# Designing a nanobody against a mycobacterial DUF2795 protein

The starting design is a nanobody that sits against an acidic, largely helical face of its target, a DUF2795 domain-containing protein from Mycobacterium. All structures and binding outcomes here come from computation, not measurement.

Target sequence, possibly one domain of the protein: MTDEEEIELERVLSAISYPCDKAELLRRARADSTDDEVLSRLELLPDRVYEGADEALMFADDSERYQSGDPLT

Starting nanobody: QVQLQESGGGLVQAGGSLRLSCAASAAIMELYNMGWYRQAPGKERAAAAAAMINGRTLAADSVKGRFTISRDNAKNTVYLQMNSLKPEDTAVYYCAARKIGMPGLKYWGQGTQVTVSS

The predicted pose of the binder on its target:
Amino acid sequence: MTDEEEIELERVLSAISYPCDKAELLRRARADSTDDEVLSRLELLPDRVYEGADEALMFADDSERYQSGDPLT
Amino acid sequence: QVQLQESGGGLVQAGGSLRLSCAASAAIMELYNMGWYRQAPGKERAAAAAAMINGRTLAADSVKGRFTISRDNAKNTVYLQMNSLKPEDTAVYYCAARKIGMPGLKYWGQGTQVTVSS
């Protein structure tokens, strides 16, 4: 996915109220975004209750993009 | 200074088990969600399991019940216990660390090969 799609994915997931199961997460995401790549990634999420955007991102975002601000350097 | 280092890959027969290790740092273990990802030949990399900083774990549907991710903060190590291995589990397995709110802020290991023969 592109950097723009990754940013949209994070925006969409951060706007959701958690806890949220996969079906509800998809419903809310489809109402919030028209980005086909973002929506396709969310459809691949495991079928479970998500406690936060970070849980969904671990599975939906496989981007290799690295940002500055490495806390270890 | 600090990188994610995977180990424990190898060749195993179907039905067998392997335990992968990911050496990290105390700072990564304290601040980042950790995950194991895999990339099969000709496929895109996909998440297999995640261990959240708050102690929750998640697993892909395809490995649920067979793979268990765990954290050992005293050793700064994340493990992936893989049981009941199948040929379709053959892939390069990558350890990764990710923090929400910083798009694309990820550390990736170099990968360790797991090959499951029938």

Numbering is sequential along each chain, with no antibody scheme. The binder's Asn33, Ala50 and Met52 surround target Met58, and its Ala47 and Leu58 meet target Phe59. In the binder's CDR2 loop, Arg56 forms salt bridges with target Glu51 and Glu55. In CDR3, Arg98 and Lys106 both pair with target Glu6 and Asp61.

Every mutation is in the binder, and each design is built on and compared with the incumbent, the best design so far.

## CDR2 and CDR3 against the acidic face

Is the design with p.Leu58Tyr and p.Gly101Lys a stronger binder than the incumbent, or a weaker one? Much weaker, by prediction. Binder Leu58 nestles among target Arg48, Glu55 and Phe59, while Gly101 only grazes target Glu10. Tyrosine may be too bulky there, but the new design cannot be placed reliably, so the cause is uncertain.

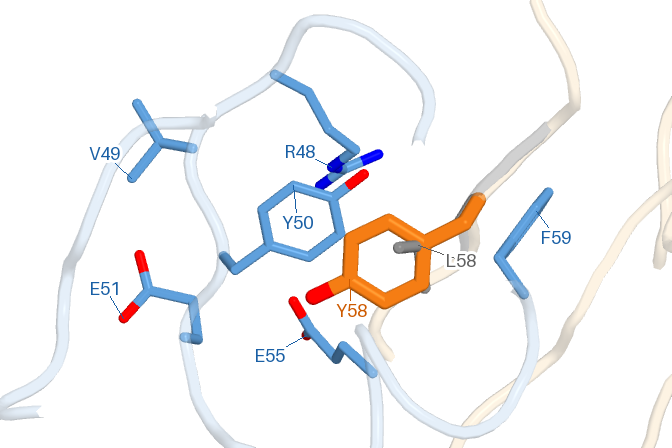
The p.Leu58Tyr change, laid onto the earlier pose near target Arg48, Glu55 and Phe59, with the old side chain gray, the new one orange and target residues blue. Dashes in these pictures mark polar contacts in a single prediction; some don't hold up in repeat predictions, and the text doesn't count them.

Do p.Arg98Gln and p.Met102Ser hurt binding? Yes, predicted binding suffers badly, and no dependable pose emerges. Binder Arg98 pairs with target Glu6, Glu10 and Asp61, whereas Met102 hardly reaches the target. Neutral glutamine cannot form salt bridges, making it the likelier culprit.

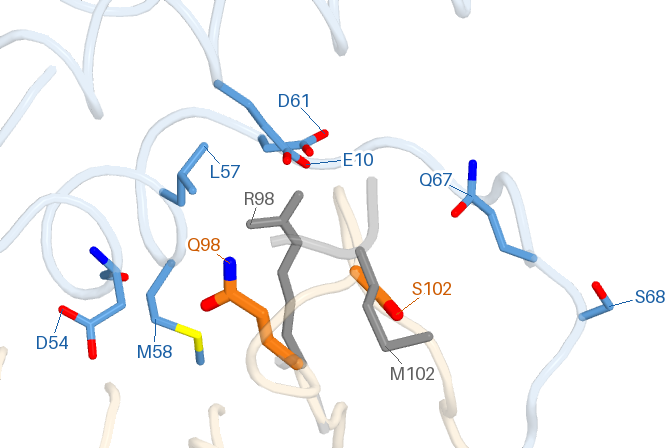
The p.Arg98Gln and p.Met102Ser changes, laid onto the earlier pose near target Glu10, Met58 and Asp61.

Would p.Gly104Gln with p.Lys106Arg bind more weakly or more strongly? Probably neither; the predictions are roughly equal. Binder position 104 loses its backbone hydrogen bond to target Glu6. Arg106 keeps the lysine's salt bridges and adds target Glu10, but nears the like-charged target Arg65, so gains and losses may cancel.

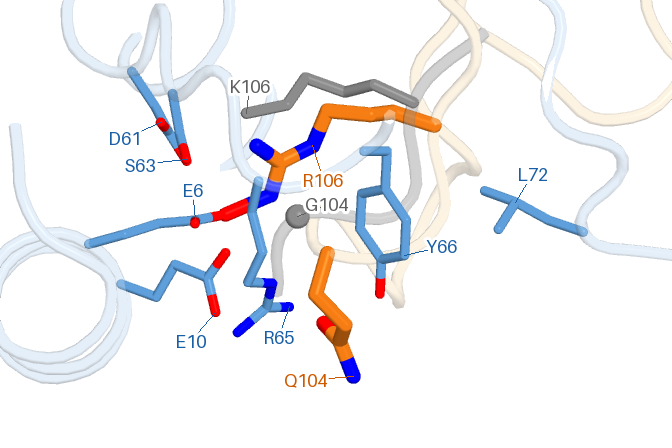
The p.Gly104Gln and p.Lys106Arg changes with target Glu6, Glu10, Asp61 and Arg65.

Which better describes p.Leu58Tyr with p.Lys106Tyr, stronger or weaker? Far weaker in the model, with no trustworthy placement. The design gives up the charge that binder Lys106 offers target Glu6 and Asp61. It also repeats the tyrosine at 58, which adds to suspicion of that ring without isolating it.

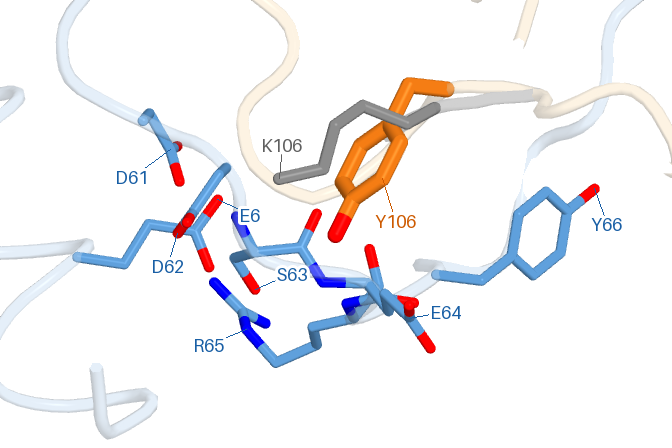
The p.Lys106Tyr change, laid onto the earlier pose near target Glu6, Asp61 and Ser63.

## The target's tail and first helix

Is there a cost to p.Tyr32Phe and p.Tyr107Phe? No, they are computed to be essentially neutral. Both binder tyrosines rest against target Pro71, and neither phenylalanine keeps a lasting contact. Meanwhile, binder Gly101 gains a backbone hydrogen bond to target Glu10, and Pro103 meets target Ile7. The Pro71 contacts seem dispensable, or are compensated.

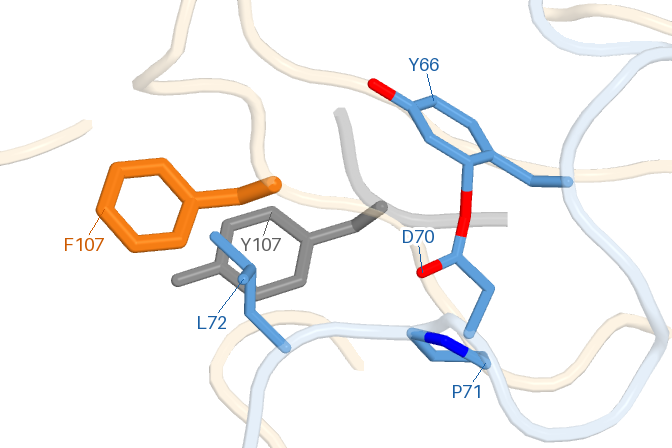
The p.Tyr107Phe change with target Tyr66, Pro71 and Leu72.

Would p.Gly101Leu with p.Pro103Leu weaken binding or strengthen it? Strengthen it, the prediction says. Binder Leu103 lies against target Glu10 as the proline did, Leu101 finds no steady partner, and Arg98 loses touch with target Leu57. These contacts do not explain the gain, though replacing glycine and proline may reshape the loop. This design becomes the incumbent, and both leucines carry forward.

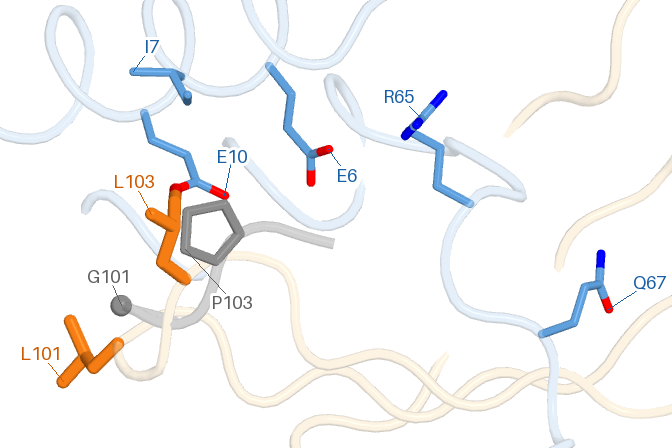
The p.Gly101Leu and p.Pro103Leu changes with target Glu6, Ile7 and Glu10.

## Around target Tyr50, Asp54 and Glu55

Is the design with p.Leu58Val and p.Ile100Pro stronger or weaker than this incumbent? It is predicted to be weaker. Binder Leu58 now also reaches target Tyr50, which the shorter valine misses. Ile100 lies against target Asp54 and Leu57, but proline only brushes Asp54, and binder Asn33 loses its hydrogen bond to that aspartate. Either loosened patch could be responsible.

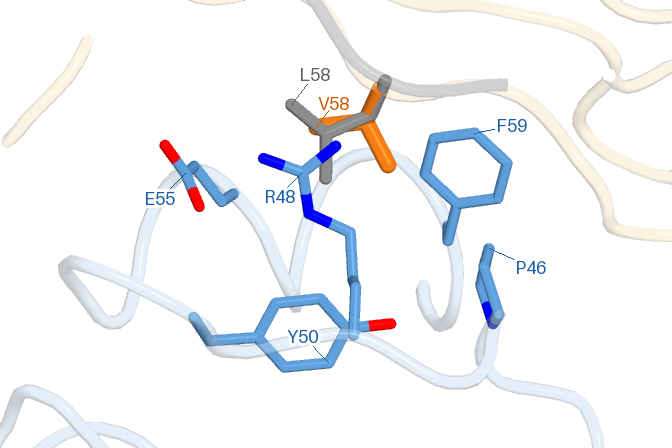
The p.Leu58Val change with target Arg48, Tyr50, Glu55 and Phe59.

Does binding suffer with p.Leu58Val and p.Met102Arg? Yes, the computed drop is large. Valine again misses target Tyr50, and binder Arg102 only skims target Glu10, where methionine had no stable contact. Binder Arg45 also loses a salt bridge to target Glu64. Adding positive charge near an acid does not ensure a useful pairing.

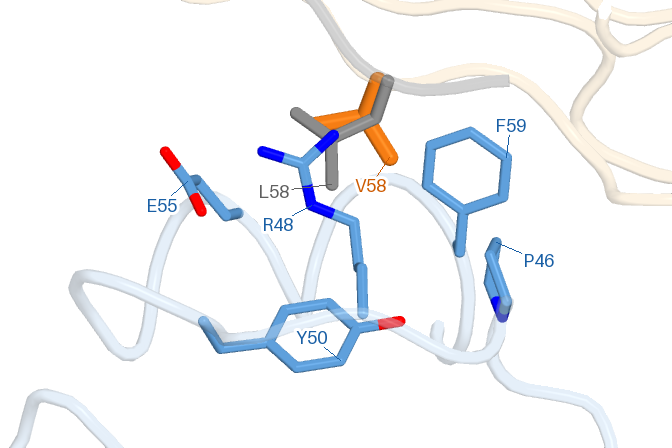
The p.Leu58Val change beside target Pro46, Arg48, Tyr50 and Phe59.

Would p.Met52Trp with p.Ala59Met bind more weakly or more strongly? Much more weakly, most likely, and the model settles on no reliable pose. Binder Met52 fits against target Asp54, Glu55 and Met58, while Ala59 sits at the edge of target Pro46 and Phe59. Both replacements are larger, so crowding is plausible.

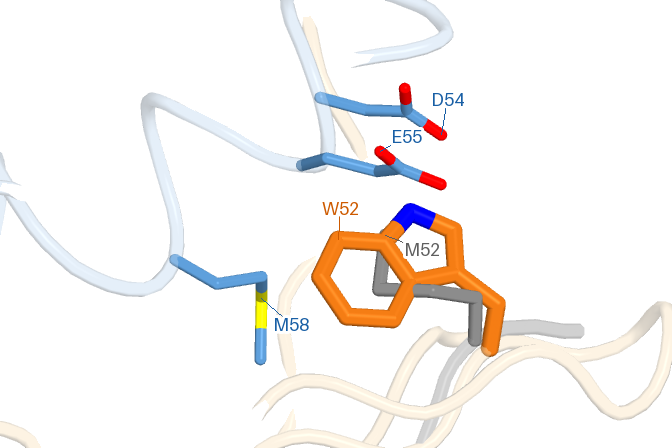
The p.Met52Trp change, laid onto the earlier pose near target Asp54, Glu55 and Met58.

Which describes p.Arg56Gln with p.Gly104Tyr, a stronger binder or a weaker one? A far weaker one is predicted, its placement uncertain. In the incumbent, binder Arg56 pairs with target Glu55, lies along Glu51 and hydrogen-bonds to the Val49 backbone, while Gly104 has no steady contact. Glutamine is shorter and uncharged, which may undo that network, though the tyrosine could contribute.

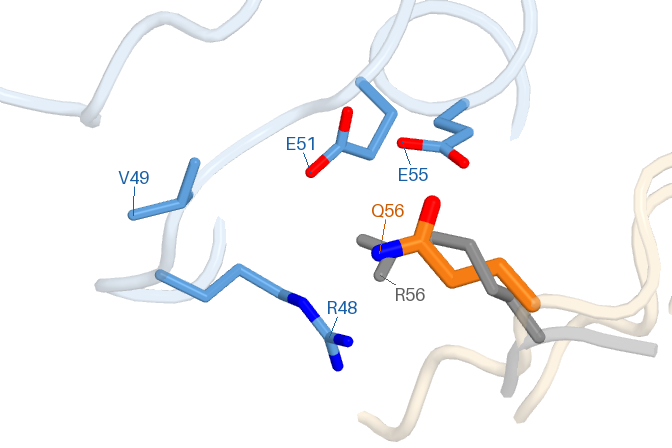
The p.Arg56Gln change with target Arg48, Val49, Glu51 and Glu55.

## CDR3 beside target Glu6, Asp61 and Gln67

Do p.Ala27Arg and p.Arg98Lys harm binding? No, the predicted effect is about neutral. Binder position 27 has no lasting contact either way. Lys98 stays against target Met58 and trades the Asp61 salt bridge for hydrogen bonds to the backbone of target Leu57 and Asp61. A long, positive side chain appears to serve even without that particular bridge.

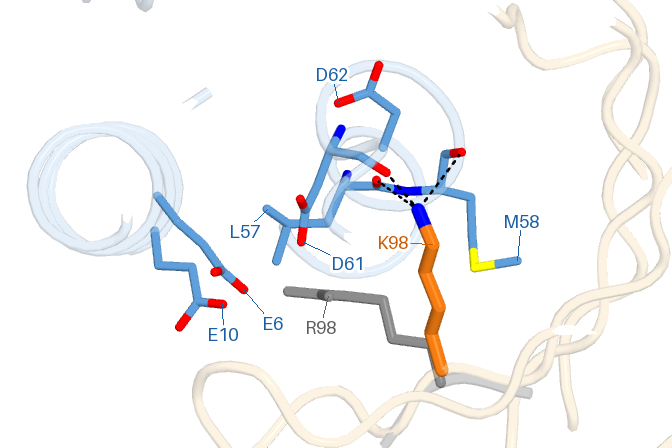
The p.Arg98Lys change with target Leu57, Met58 and Asp61.

Would p.Met102Glu with p.Gly104Leu be weaker or stronger? Weaker, according to the model. Binder Leu104 gains contact with target Glu6, Glu102 stays as disengaged as the methionine, and binder Asp61 loses its hydrogen bond to the backbone of target Asp47. An extra acid near an acidic surface may be unwelcome, or the loop may miss glycine's flexibility.

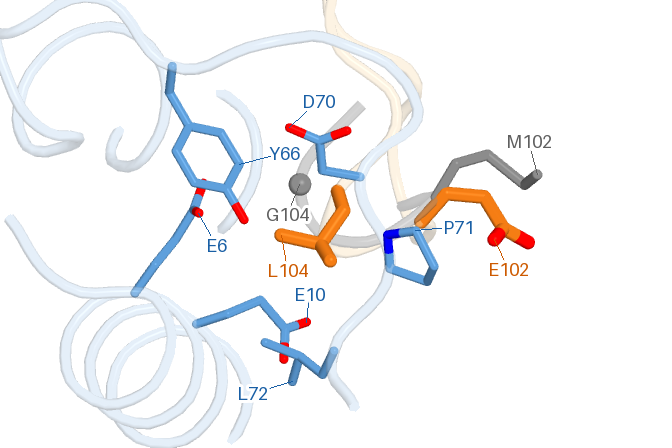
The p.Met102Glu and p.Gly104Leu changes with target Glu6, Glu10 and Tyr66.

Is the design with p.Leu105Trp and p.Lys106Asp a stronger binder or a weaker one? A stronger one, by prediction. Binder Trp105 settles against target Gln67, where leucine had no steady partner. Asp106 gives up the lysine's salt bridges to target Glu6 and Asp61 and only grazes Tyr66 and Gln67, while binder Glu44 gains a bridge to target Arg41.

The broad tryptophan ring may supply useful surface, but neither mutation can take sole credit. Positive charge at 106 is evidently not required in this setting. Both mutations join the incumbent.

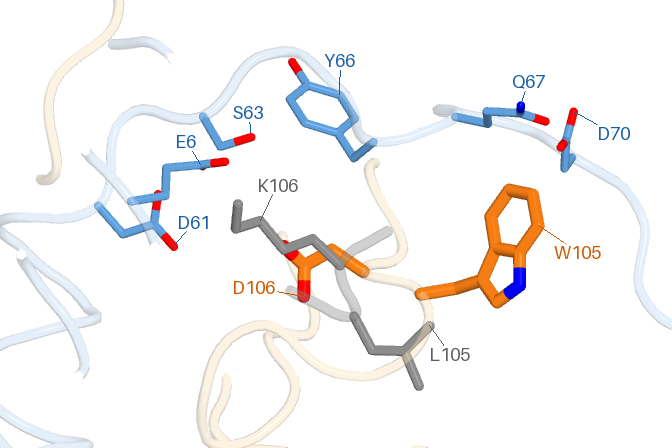
The p.Leu105Trp and p.Lys106Asp changes with target Glu6, Asp61, Tyr66 and Gln67.

## From target Arg48 to Asp61

Do p.Arg56Leu and p.Tyr107Asn hurt this incumbent? Yes, modelled binding falls sharply, leaving no credible pose. Leucine can reproduce neither binder Arg56's salt bridge to target Glu55 nor its hydrogen bond to Val49. Binder Tyr107 only brushes target Leu72, so the arginine looks like the greater loss.

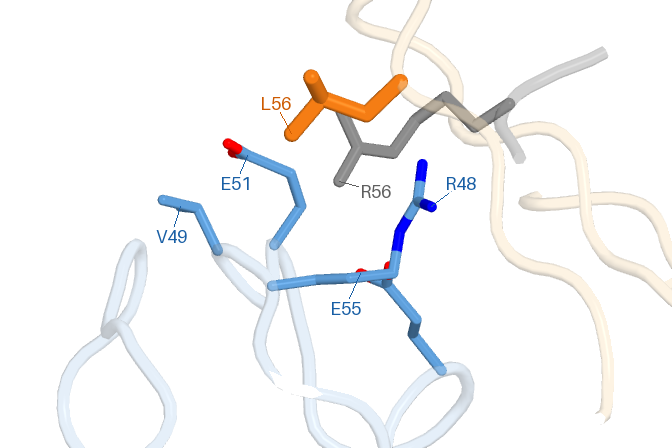
The p.Arg56Leu change with target Val49, Glu51 and Glu55.

Would p.Ala59Arg with p.Arg98His bind more weakly or more strongly? Far more weakly, the prediction suggests, and its position is unresolved. Binder Arg98 lies against target Met58 and pairs with Asp61, whereas histidine is shorter and mostly neutral. Arginine at binder position 59 may also crowd target Pro46 and Phe59.

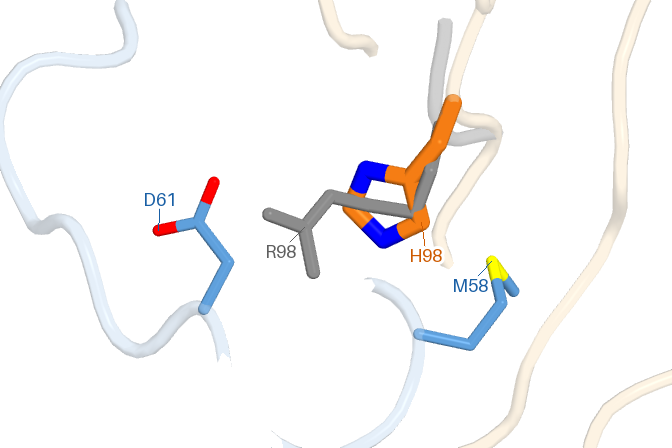
The p.Arg98His change, laid onto the earlier pose near target Met58 and Asp61.

Which better fits p.Thr57Gln with p.Leu58Trp, stronger or weaker? Much weaker is the computed answer, without a dependable placement. Binder Thr57 bonds to target Arg48 through its backbone, which glutamine could in principle also do. Tryptophan overfilling the leucine's niche by target Tyr50 and Phe59 is the more plausible explanation.

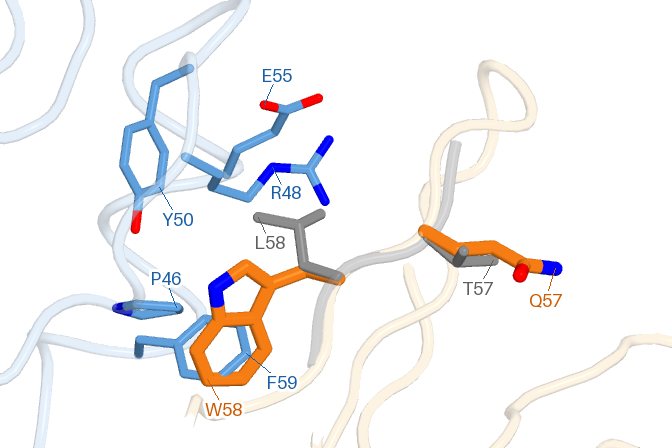
The p.Thr57Gln and p.Leu58Trp changes, laid onto the earlier pose near target Arg48, Tyr50 and Phe59.

Is binding damaged by p.Arg56Val and p.Leu58Ile? Yes, severely in the prediction, which yields no reliable pose. Valine removes the charge that binder Arg56 presents to target Glu55. Isoleucine matches leucine's size but branches nearer the backbone, and its own effect cannot be separated here.

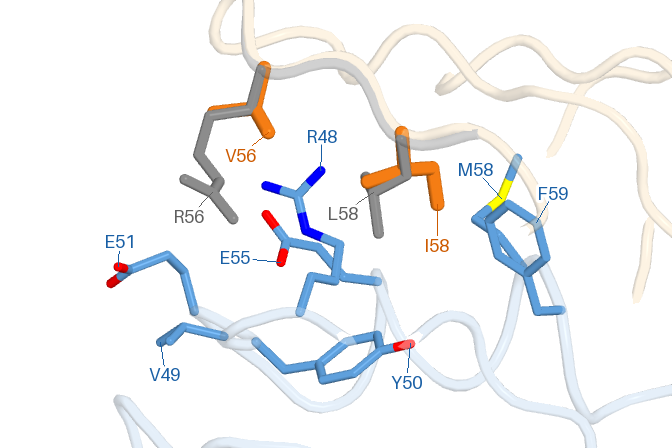
The p.Arg56Val and p.Leu58Ile changes, laid onto the earlier pose near target Tyr50, Glu51, Glu55 and Phe59.

## Beside target Leu57 and Met58

Would p.Gly35Asn with p.Leu101Met be weaker or stronger? Far weaker, in all likelihood, and the model cannot place it with assurance. Binder Gly35 lies just within reach of target Met58 and may have no room for a side chain. Leu101, which in this incumbent contacts target Glu10 and Leu57, may also fit better than methionine.

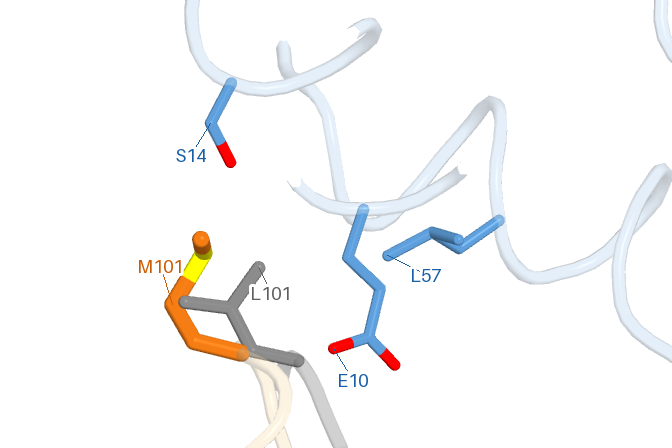
The p.Leu101Met change with target Glu10, Ser14 and Leu57.

Is the design with p.Gly35Tyr and p.Arg56Ser stronger or weaker? It is predicted to be much weaker, again with no settled pose. A ring at binder position 35 could obstruct target Met58, and serine lacks the arginine's reach and charge for target Glu55. Either could account for the result.

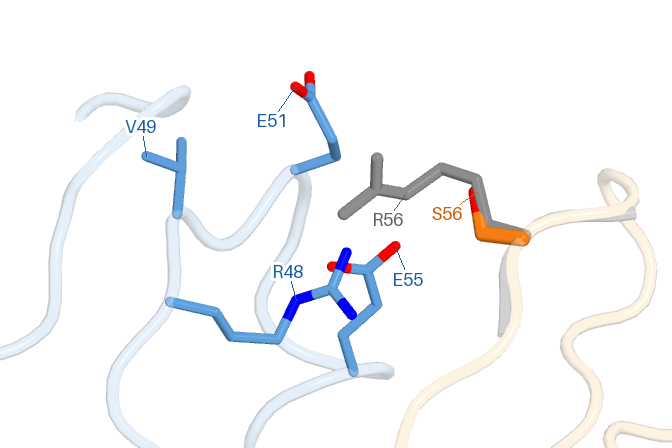
The p.Arg56Ser change, laid onto the earlier pose near target Val49, Glu51 and Glu55.

## What this target wants from a binder

The best design carries p.Gly101Leu, p.Pro103Leu, p.Leu105Trp and p.Lys106Asp, all in CDR3. It is predicted to bind far better than the start, with moderate confidence in the modelled interface.

Final nanobody: QVQLQESGGGLVQAGGSLRLSCAASAAIMELYNMGWYRQAPGKERAAAAAAMINGRTLAADSVKGRFTISRDNAKNTVYLQMNSLKPEDTAVYYCAARKILMLGWDYWGQGTQVTVSS

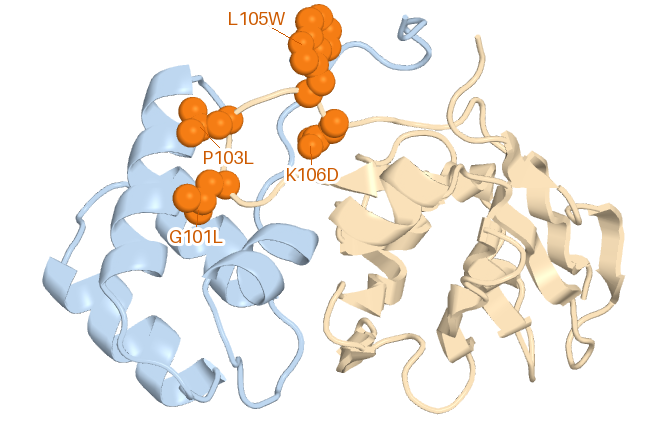
The final complex, with the target pale blue, the binder pale orange and side chains that differ from the start as orange spheres.

The predictions favor a close-fitting core around target Met58 and Phe59, supplied by the binder's Asn33, Tyr37, Ala47, Ala50, Met52 and Leu58. Beside it they favor arginine at binder position 56, facing target Glu51 and Glu55, and a long, positive side chain at 98, arginine or lysine, near target Asp61. Further along CDR3, they favor Ile100 against target Asp54, leucines at 101 and 103, and Trp105 against target Gln67 together with Asp106.

The predictions disfavor designs that remove the charge at binder positions 56 or 98, replace Leu58 with something bulkier or branched nearer the backbone, or enlarge Gly35, Met52 or Ala59. Because mutations always come in pairs here, each preference is an inference, best supported at 56 and 58, where varied replacements all accompany weaker predicted binding.